# Mutations in a minibinder directed at a DUF4259 domain-containing protein

The target is a DUF4259 domain-containing protein from Actinomycetes.

Target sequence: MGTWGPGNFDDDTVADGLSAITDDLIAKIAEVFADEDDDTELQPDEWGGSMAPAWLEILTDIASAGRVGATFPSRSTLEEWRDRYVRVWDEYIDELEPDDDYRIERRQVIVSTFDRAVSLARERES

Starting binder sequence: QHRRKFTAKQIKSLLRRLARRIKELKQAKKKKPTKKTKRRRKRLEKSIRRYSRRLIRILRAMQ

Folding the sequences together gives this model.
Amino acid sequence: MGTWGPGNFDDDTVADGLSAITDDLIAKIAEVFADEDDDTELQPDEWGGSMAPAWLEILTDIASAGRVGATFPSRSTLEEWRDRYVRVWDEYIDELEPDDDYRIERRQVIVSTFDRAVSLARERES
Amino acid sequence: QHRRKFTAKQIKSLLRRLARRIKELKQAKKKKPTKKTKRRRKRLEKSIRRYSRRLIRILRAMQ
């Protein structure tokens, strides 16, 4: 029997479904980074630049719950995404003329979002 | 329920970025269609559409 408890996630069918959800999130994020020589979609206030950290936070929240089936990007992939995202953000954010408080606080949220994901990937690989 | 206020500087920045994306799309349309150049055109068109819709929302909110 592919069931090991009474919880909603204690089942092989549900684990497969969770894998499909997390794989889709990974694919959405990866598409933002897919073109290594065109940073346009990563820029602040573009769709991809806005969505990627939010999707990564959702994915990290799902994976950190420890349920069977959740998939997650490798540590090296996440470090590459973080480094590129932060570089592009630092290059373009002042074009939006942000308040100083927003600029500082938003950068902290971005860095901590990626660093949290990197930490989880590190744990999953050890 | 917070509504974001738009300053003159933020509106000017949006217009500047919209104009730049339009110029970039014009240049991208001069290139031969490949998988990569088609993807870039689609991303630029999406960006232009998003900035244009936001500009319309801003103008309506100022009435």

All structures and binding effects described here are computed predictions rather than measurements.

## R39->K and K46->L

Both mutations lie in the binder's second helix, where R39 grazes target E31 and A34 and K46 rests against target W47. The pair is predicted to destabilize binding, and the starting design is kept. The variant cannot be placed reliably on the target. Lost reach at position 39 or lost charge at 46 could be responsible.

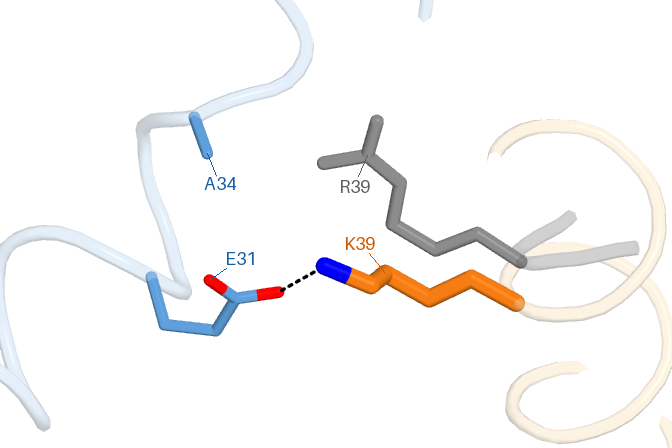
R39->K near target E31 and A34, with the old side chain in gray, the new one in orange and target residues in blue. These views use one predicted model apiece and draw its polar contacts as dashes; only those that persist from model to model count as bonds in the text.

## R17->Q

R17, in the binder's first helix, forms a salt bridge with target D45 and lies against target E95 and L96. In the predictions, R17->Q seems to diminish affinity sharply, so it is dropped. No dependable bound arrangement emerges. Glutamine is shorter and neutral, and probably cannot replace a long cation between acidic groups.

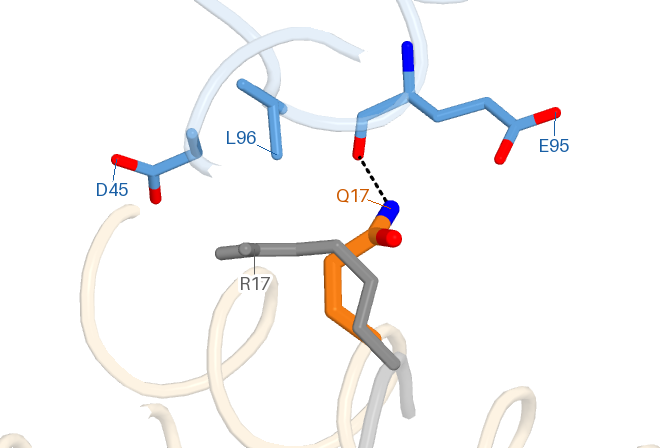
R17->Q with target D45, E95 and L96.

## R43->K and S47->N

In the second helix, R43 forms salt bridges with target E31 and E41 and a hydrogen bond to the E31 backbone, while S47 hydrogen-bonds to target E46. This variant's predicted engagement fades greatly compared with the starting design, which stays. Its position on the target is uncertain. Lysine offers fewer hydrogen-bond donors than arginine and asparagine needs more room than serine, so either could contribute.

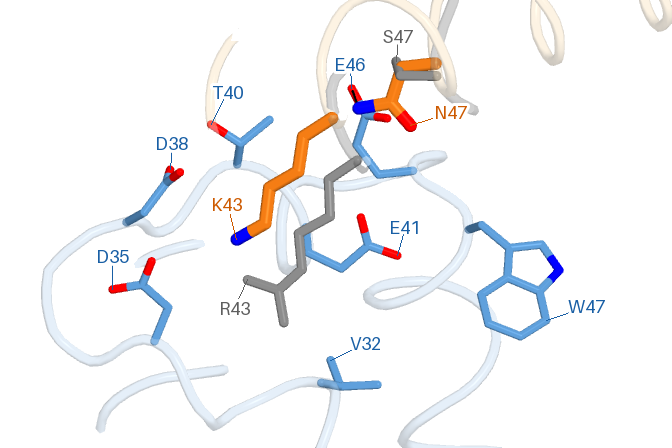
R43->K and S47->N among target D35, T40, E41, E46 and W47.

## K9->W

Binder K9, early in the first helix, lies against target E97. The computed verdict on tryptophan here is destabilizing, and lysine is retained. The variant has no well-defined binding mode. A rigid, neutral ring plausibly suits this acidic loop less well than a flexible cation does.

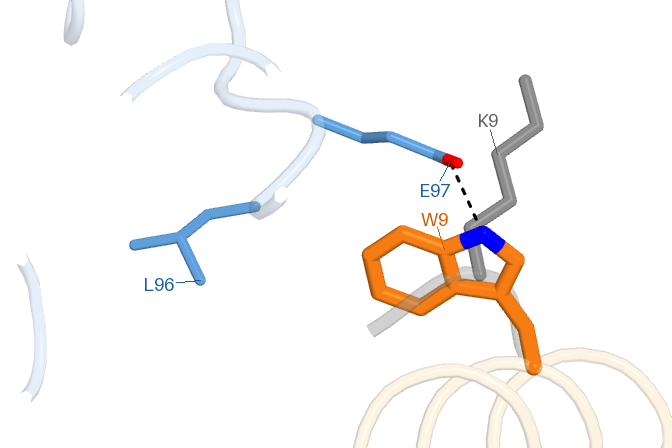
K9->W beside target L96 and E97.

## R17->M and K36->A

This variant replaces binder R17, which pairs with target D45, and K36, which pairs with target D37 from the second helix. The mutations seem to diminish predicted affinity severely and are discarded. The complex is not modelled with confidence. Methionine can supply nonpolar contact but no charge, so the result echoes R17->Q, although K36->A also removes a cation.

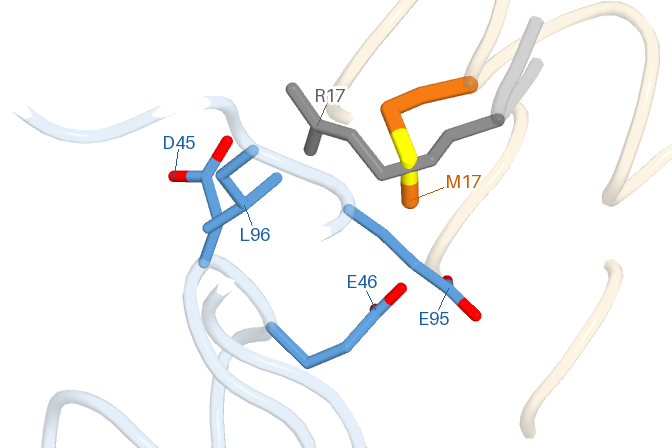
R17->M with target D45, E46, E95 and L96.

## R40->K and A61->E

Binder R40, in the second helix, forms a salt bridge with target D38 and a hydrogen bond to target T40. A61, near the end of that helix, makes no lasting contact. Engagement is predicted to intensify, and the variant becomes the best design so far.

K40 keeps the bridge to target D38 without the bond to T40, and E61 stays clear of the target. Binder R17 trades target D45 and L96 for Q43, E46 and the P44 backbone. Lysine appears sufficient at position 40, but the contacts do not show which mutation brings the gain.

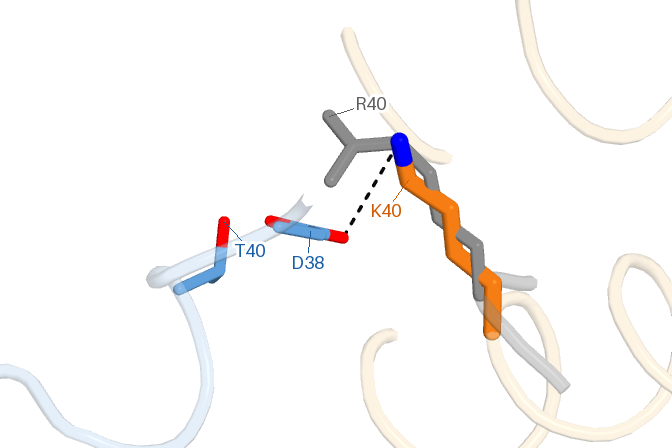
R40->K beside target D38 and T40.

## Y51->L

Y51, in the binder's second helix, lies against target D45 and E46, hydrogen-bonding to the backbone of the former and to the side chain of the latter. Leucine is predicted to be strongly destabilizing for binding and is not adopted. The variant finds no reliable placement, probably because leucine has no polar tip to offer these oxygen atoms.

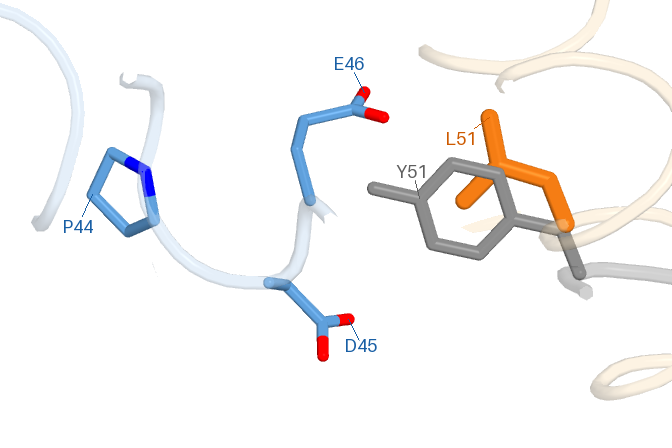
Y51->L next to target P44, D45 and E46.

## R17->K and R39->M

In the best design so far, R17 forms salt bridges with target E46 and E95 and hydrogen bonds with Q43 and the P44 backbone. Binder R39 pairs with target E31. The two mutations seem to diminish modelled affinity greatly, and both arginines stay. The bound arrangement is unresolved. Lysine may be unable to serve several partners as arginine's broad guanidinium group does, but the charge lost at position 39 could also explain the result.

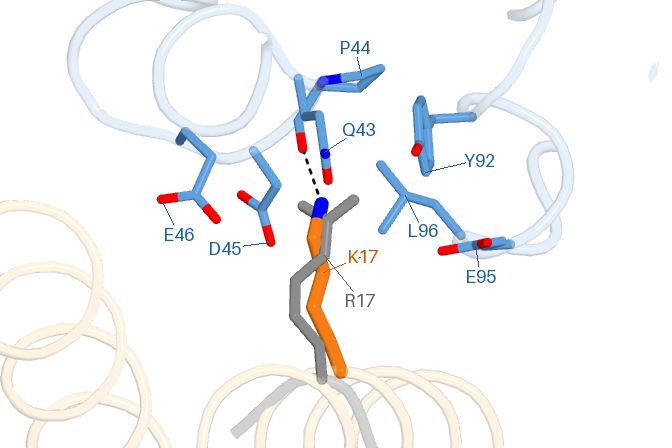
R17->K among target Q43, P44, D45, E46, E95 and L96.

## R54->Q

Binder R54 forms a salt bridge with target D45 from the second helix. The R54->Q variant's computed engagement fades markedly, and it is set aside. Q54 only brushes target D45. Binder R17 also loses its bridge to target E46, and R43 its bond to the target E31 backbone. New contacts from binder R17 to target L96 and from R50 to target E46 apparently cannot compensate, suggesting that positive charge near D45 matters.

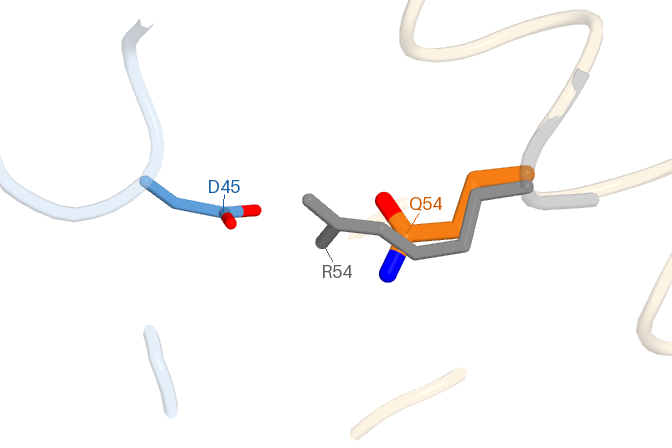
R54->Q opposite target D45.

## R43->L

Binder R43 binds target E31 through a salt bridge and a backbone hydrogen bond, and rests against target E41. The predicted verdict on leucine is stabilizing, and this variant becomes the best design so far.

L43 gives up target E31 and nestles against T40 and E41. In the first helix, binder Q10 gains contact with target E97, while R17 returns to target D45 and releases Q43, P44 and E46. The threonine methyl and the glutamate's carbon chain plausibly make a small nonpolar seat, so even an acidic surface can favor a hydrophobic residue.

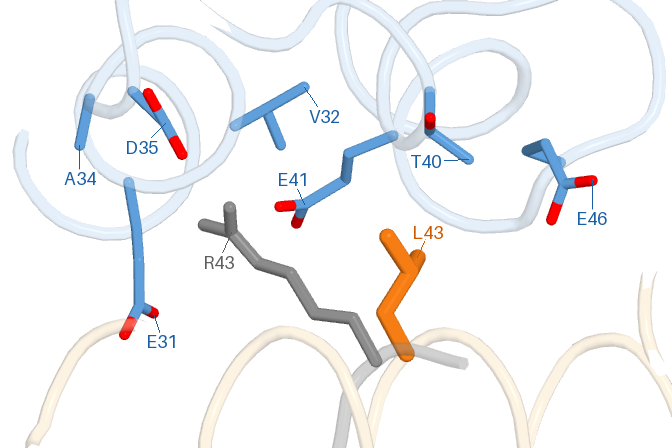
R43->L with target E31, T40 and E41.

## Q10->H

Binder Q10 lies against target E97 and hydrogen-bonds to its backbone. Q10->H seems to diminish predicted affinity and is not kept. H10 makes only marginal contact with target E97, perhaps because its ring cannot reproduce the amide's geometry. Binder R16 gains a bridge to that glutamate, but S13 loses its bond to the target E95 backbone and R17 its bridge to target D45.

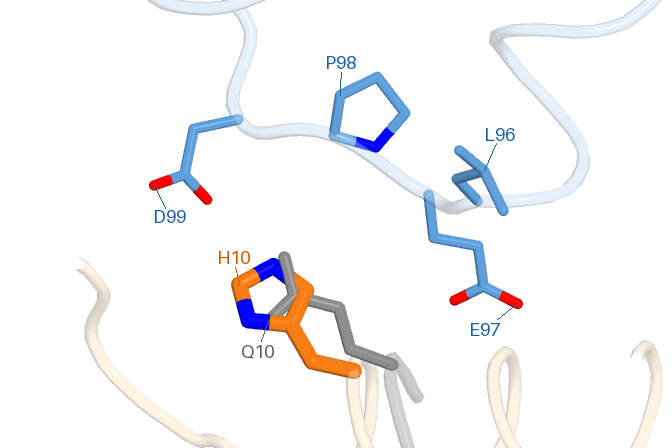
Q10->H beside target L96, E97, P98 and D99.

## R20->Y

R20, in the binder's first helix, forms a salt bridge with target E95. With tyrosine, modelled engagement fades steeply, so arginine remains. No trustworthy complex is obtained. The salt bridge is forfeited, but that need not be the whole cause, since the bulky ring may also fit poorly.

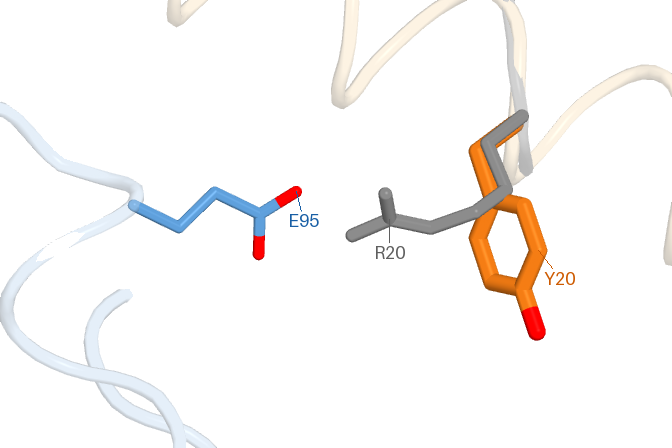
R20->Y near target E95, with the variant laid onto the earlier design's pose.

## Q10->H and R21->K

Here the replacement of Q10, which contacts target E97, is joined by that of R21, a first-helix residue that hydrogen-bonds to target Q43 and pairs with target E46. The combination is computed to be strongly destabilizing and is dropped. Its binding mode is uncertain. Since Q10->H alone costs less, R21->K probably adds to the loss, perhaps because lysine spans the two partners less well.

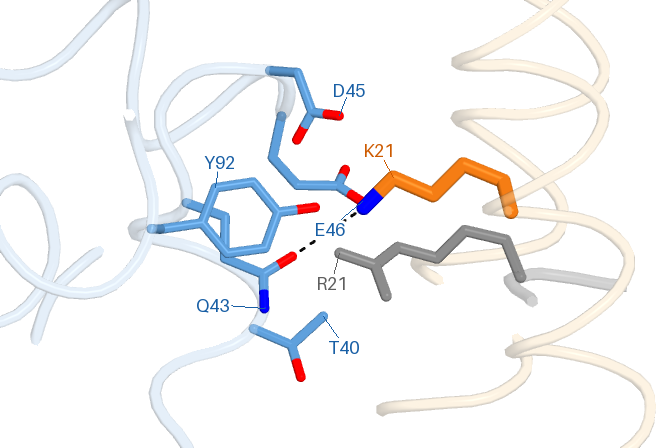
R21->K with target T40, Q43, D45, E46 and Y92.

## R20->Y and R54->L

Binder R20 and R54 form salt bridges with target E95 and D45, respectively. Replacing both seems to diminish predicted affinity greatly, and neither mutation is retained. The variant cannot be positioned with confidence. R20->Y has a large effect by itself, so little can be inferred about leucine at 54.

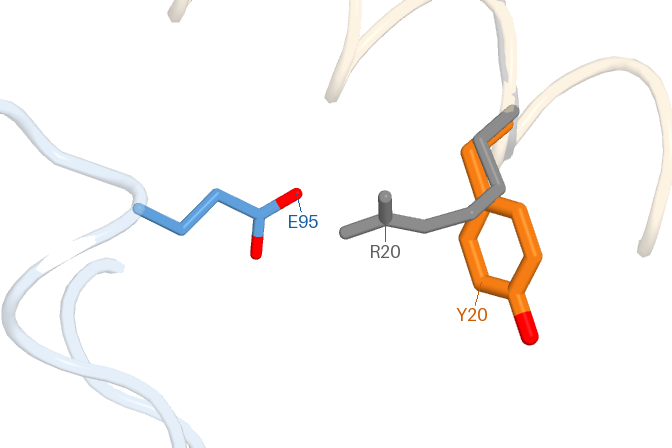
R20->Y opposite target E95, with the variant superimposed on the earlier design's pose.

## Q10->S and R20->E

This variant alters binder Q10, which bonds to the target E97 backbone, and R20, the partner of target E95. Its predicted engagement fades, leaving the best design so far unchanged.

S10 makes no persistent contact, and E20 puts a negative charge near target E95. Binder R17 moves from target D45, E95 and L96 toward P44 and E46. Lost reach and repulsion are both plausible causes. Yet the loss is smaller than with R20->Y, which suggests that tyrosine's cost involves more than a missing cation.

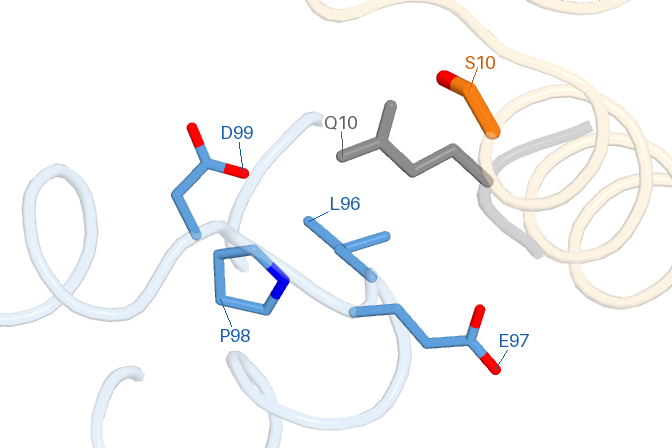
Q10->S beside target L96, E97, P98 and D99.

## K40->Y and R50->Y

In the second helix, K40 pairs with target D38, while R50 lies against target W47 and binds D45 through a salt bridge and a backbone hydrogen bond. The two tyrosines are predicted to be highly destabilizing and are discarded. No reliable bound structure results. Each exchanges a cation facing an aspartate for a neutral ring, and their effects cannot be separated.

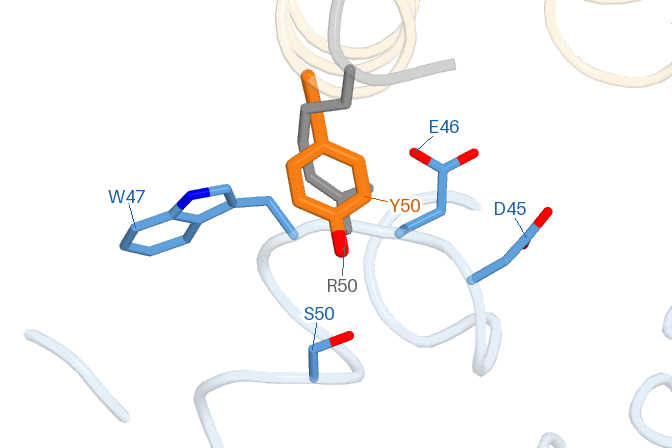
R50->Y with target D45, E46, W47 and S50.

## S13->V and Y51->K

Binder S13, in the first helix, hydrogen-bonds to the target E95 backbone, and Y51 to the target D45 backbone and E46. Together the mutations seem to enhance predicted affinity, giving a new best design so far.

V13 sits against target L96 and E97. K51 preserves the bond to the target D45 backbone and adds salt bridges with D45 and E46. Binder Q10 releases target E97, while K9 bonds to its backbone and R16 takes over the target E95 backbone. Valine plausibly adds nonpolar contact, and lysine supplies both a hydrogen-bond donor and a charge, which leucine at 51 lacks. Neither can be credited alone.

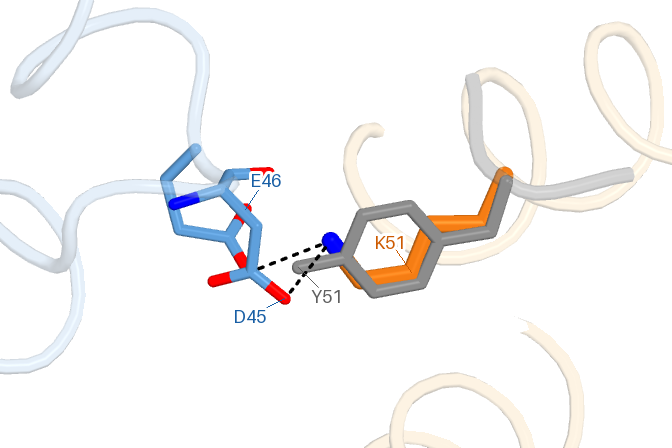
Y51->K beside target D45 and E46.

## R17->Y and K40->L

Binder R17 now pairs with target D45 and E95, hydrogen-bonds to Q43 and touches L96, while binder K40 pairs with target D38. This variant's computed engagement fades drastically, and it is not carried forward. Its placement is unresolved. Both sites lose a cation that faces carboxylates, and either loss could matter.

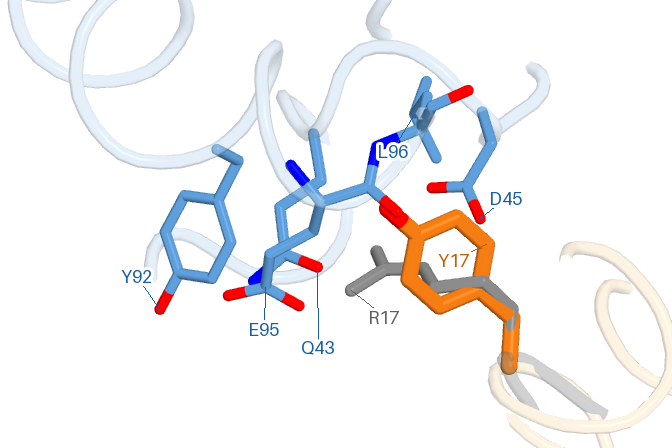
R17->Y near target Q43, D45, Y92, E95 and L96, with the variant laid onto the earlier design's pose.

## K12->N and S47->Q

K12, in the binder's first helix, only skims target E97, while S47 hydrogen-bonds to target E46. The predicted verdict is strongly destabilizing, and both original residues stay. No dependable complex emerges. As with S47->N, a larger amide may crowd the site, although neither is tested alone and K12->N also removes a positive charge.

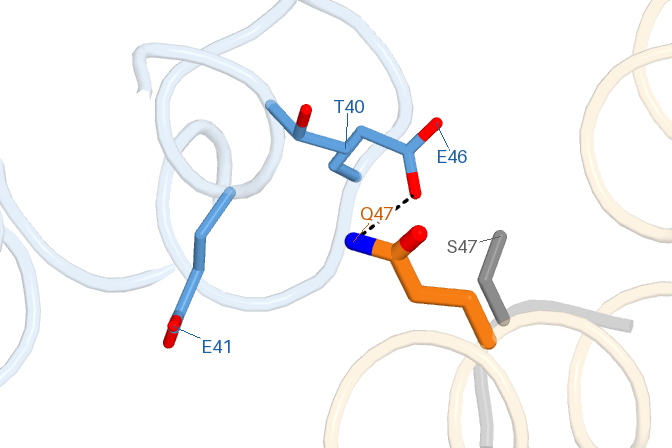
S47->Q with target T40, E41 and E46.

## The resulting design and the target's preferences

The best design overall carries S13->V, R40->K, R43->L, Y51->K and A61->E. It is predicted to bind far better than the starting design, and its interface is modelled with confidence.

Final binder sequence: QHRRKFTAKQIKVLLRRLARRIKELKQAKKKKPTKKTKRKRKLLEKSIRRKSRRLIRILREMQ

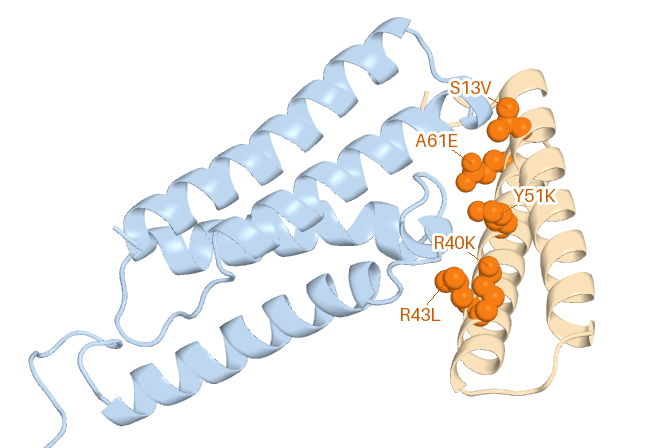
The final complex, with the target in pale blue, the binder in pale orange and side chains that differ from the start as orange spheres.

The predictions favor long, positively charged side chains along both helices. On the first, binder K9, R16 and R20 meet the target's acidic stretch from E95 to D99, R21 holds target Q43 and E46, and R17 links target D45 to E95. Every variant that replaces R17 fares much worse, though only glutamine is tested alone. On the second helix, binder K36, R39 and K40 meet target E31, D35, D37, D38 and E41, R50 rests on target W47, and K51 binds target D45 and E46. Arginine is also preferred to glutamine at binder position 54, although it makes no steady contact in the final model.

Among these charges, the predictions favor an aliphatic residue at binder position 43, against target T40 and E41, and accommodate valine at 13, against target L96 and E97. Serine remains the best-supported choice at 47, beside target E46.

They disfavor neutralizing binder positions 17 or 54, a purely nonpolar side chain at 51, and aromatic rings in place of the cations at 9 and 20. With less certainty, they also argue against lysine at 17 or 21, larger amides at 47, and a negative charge facing target E95.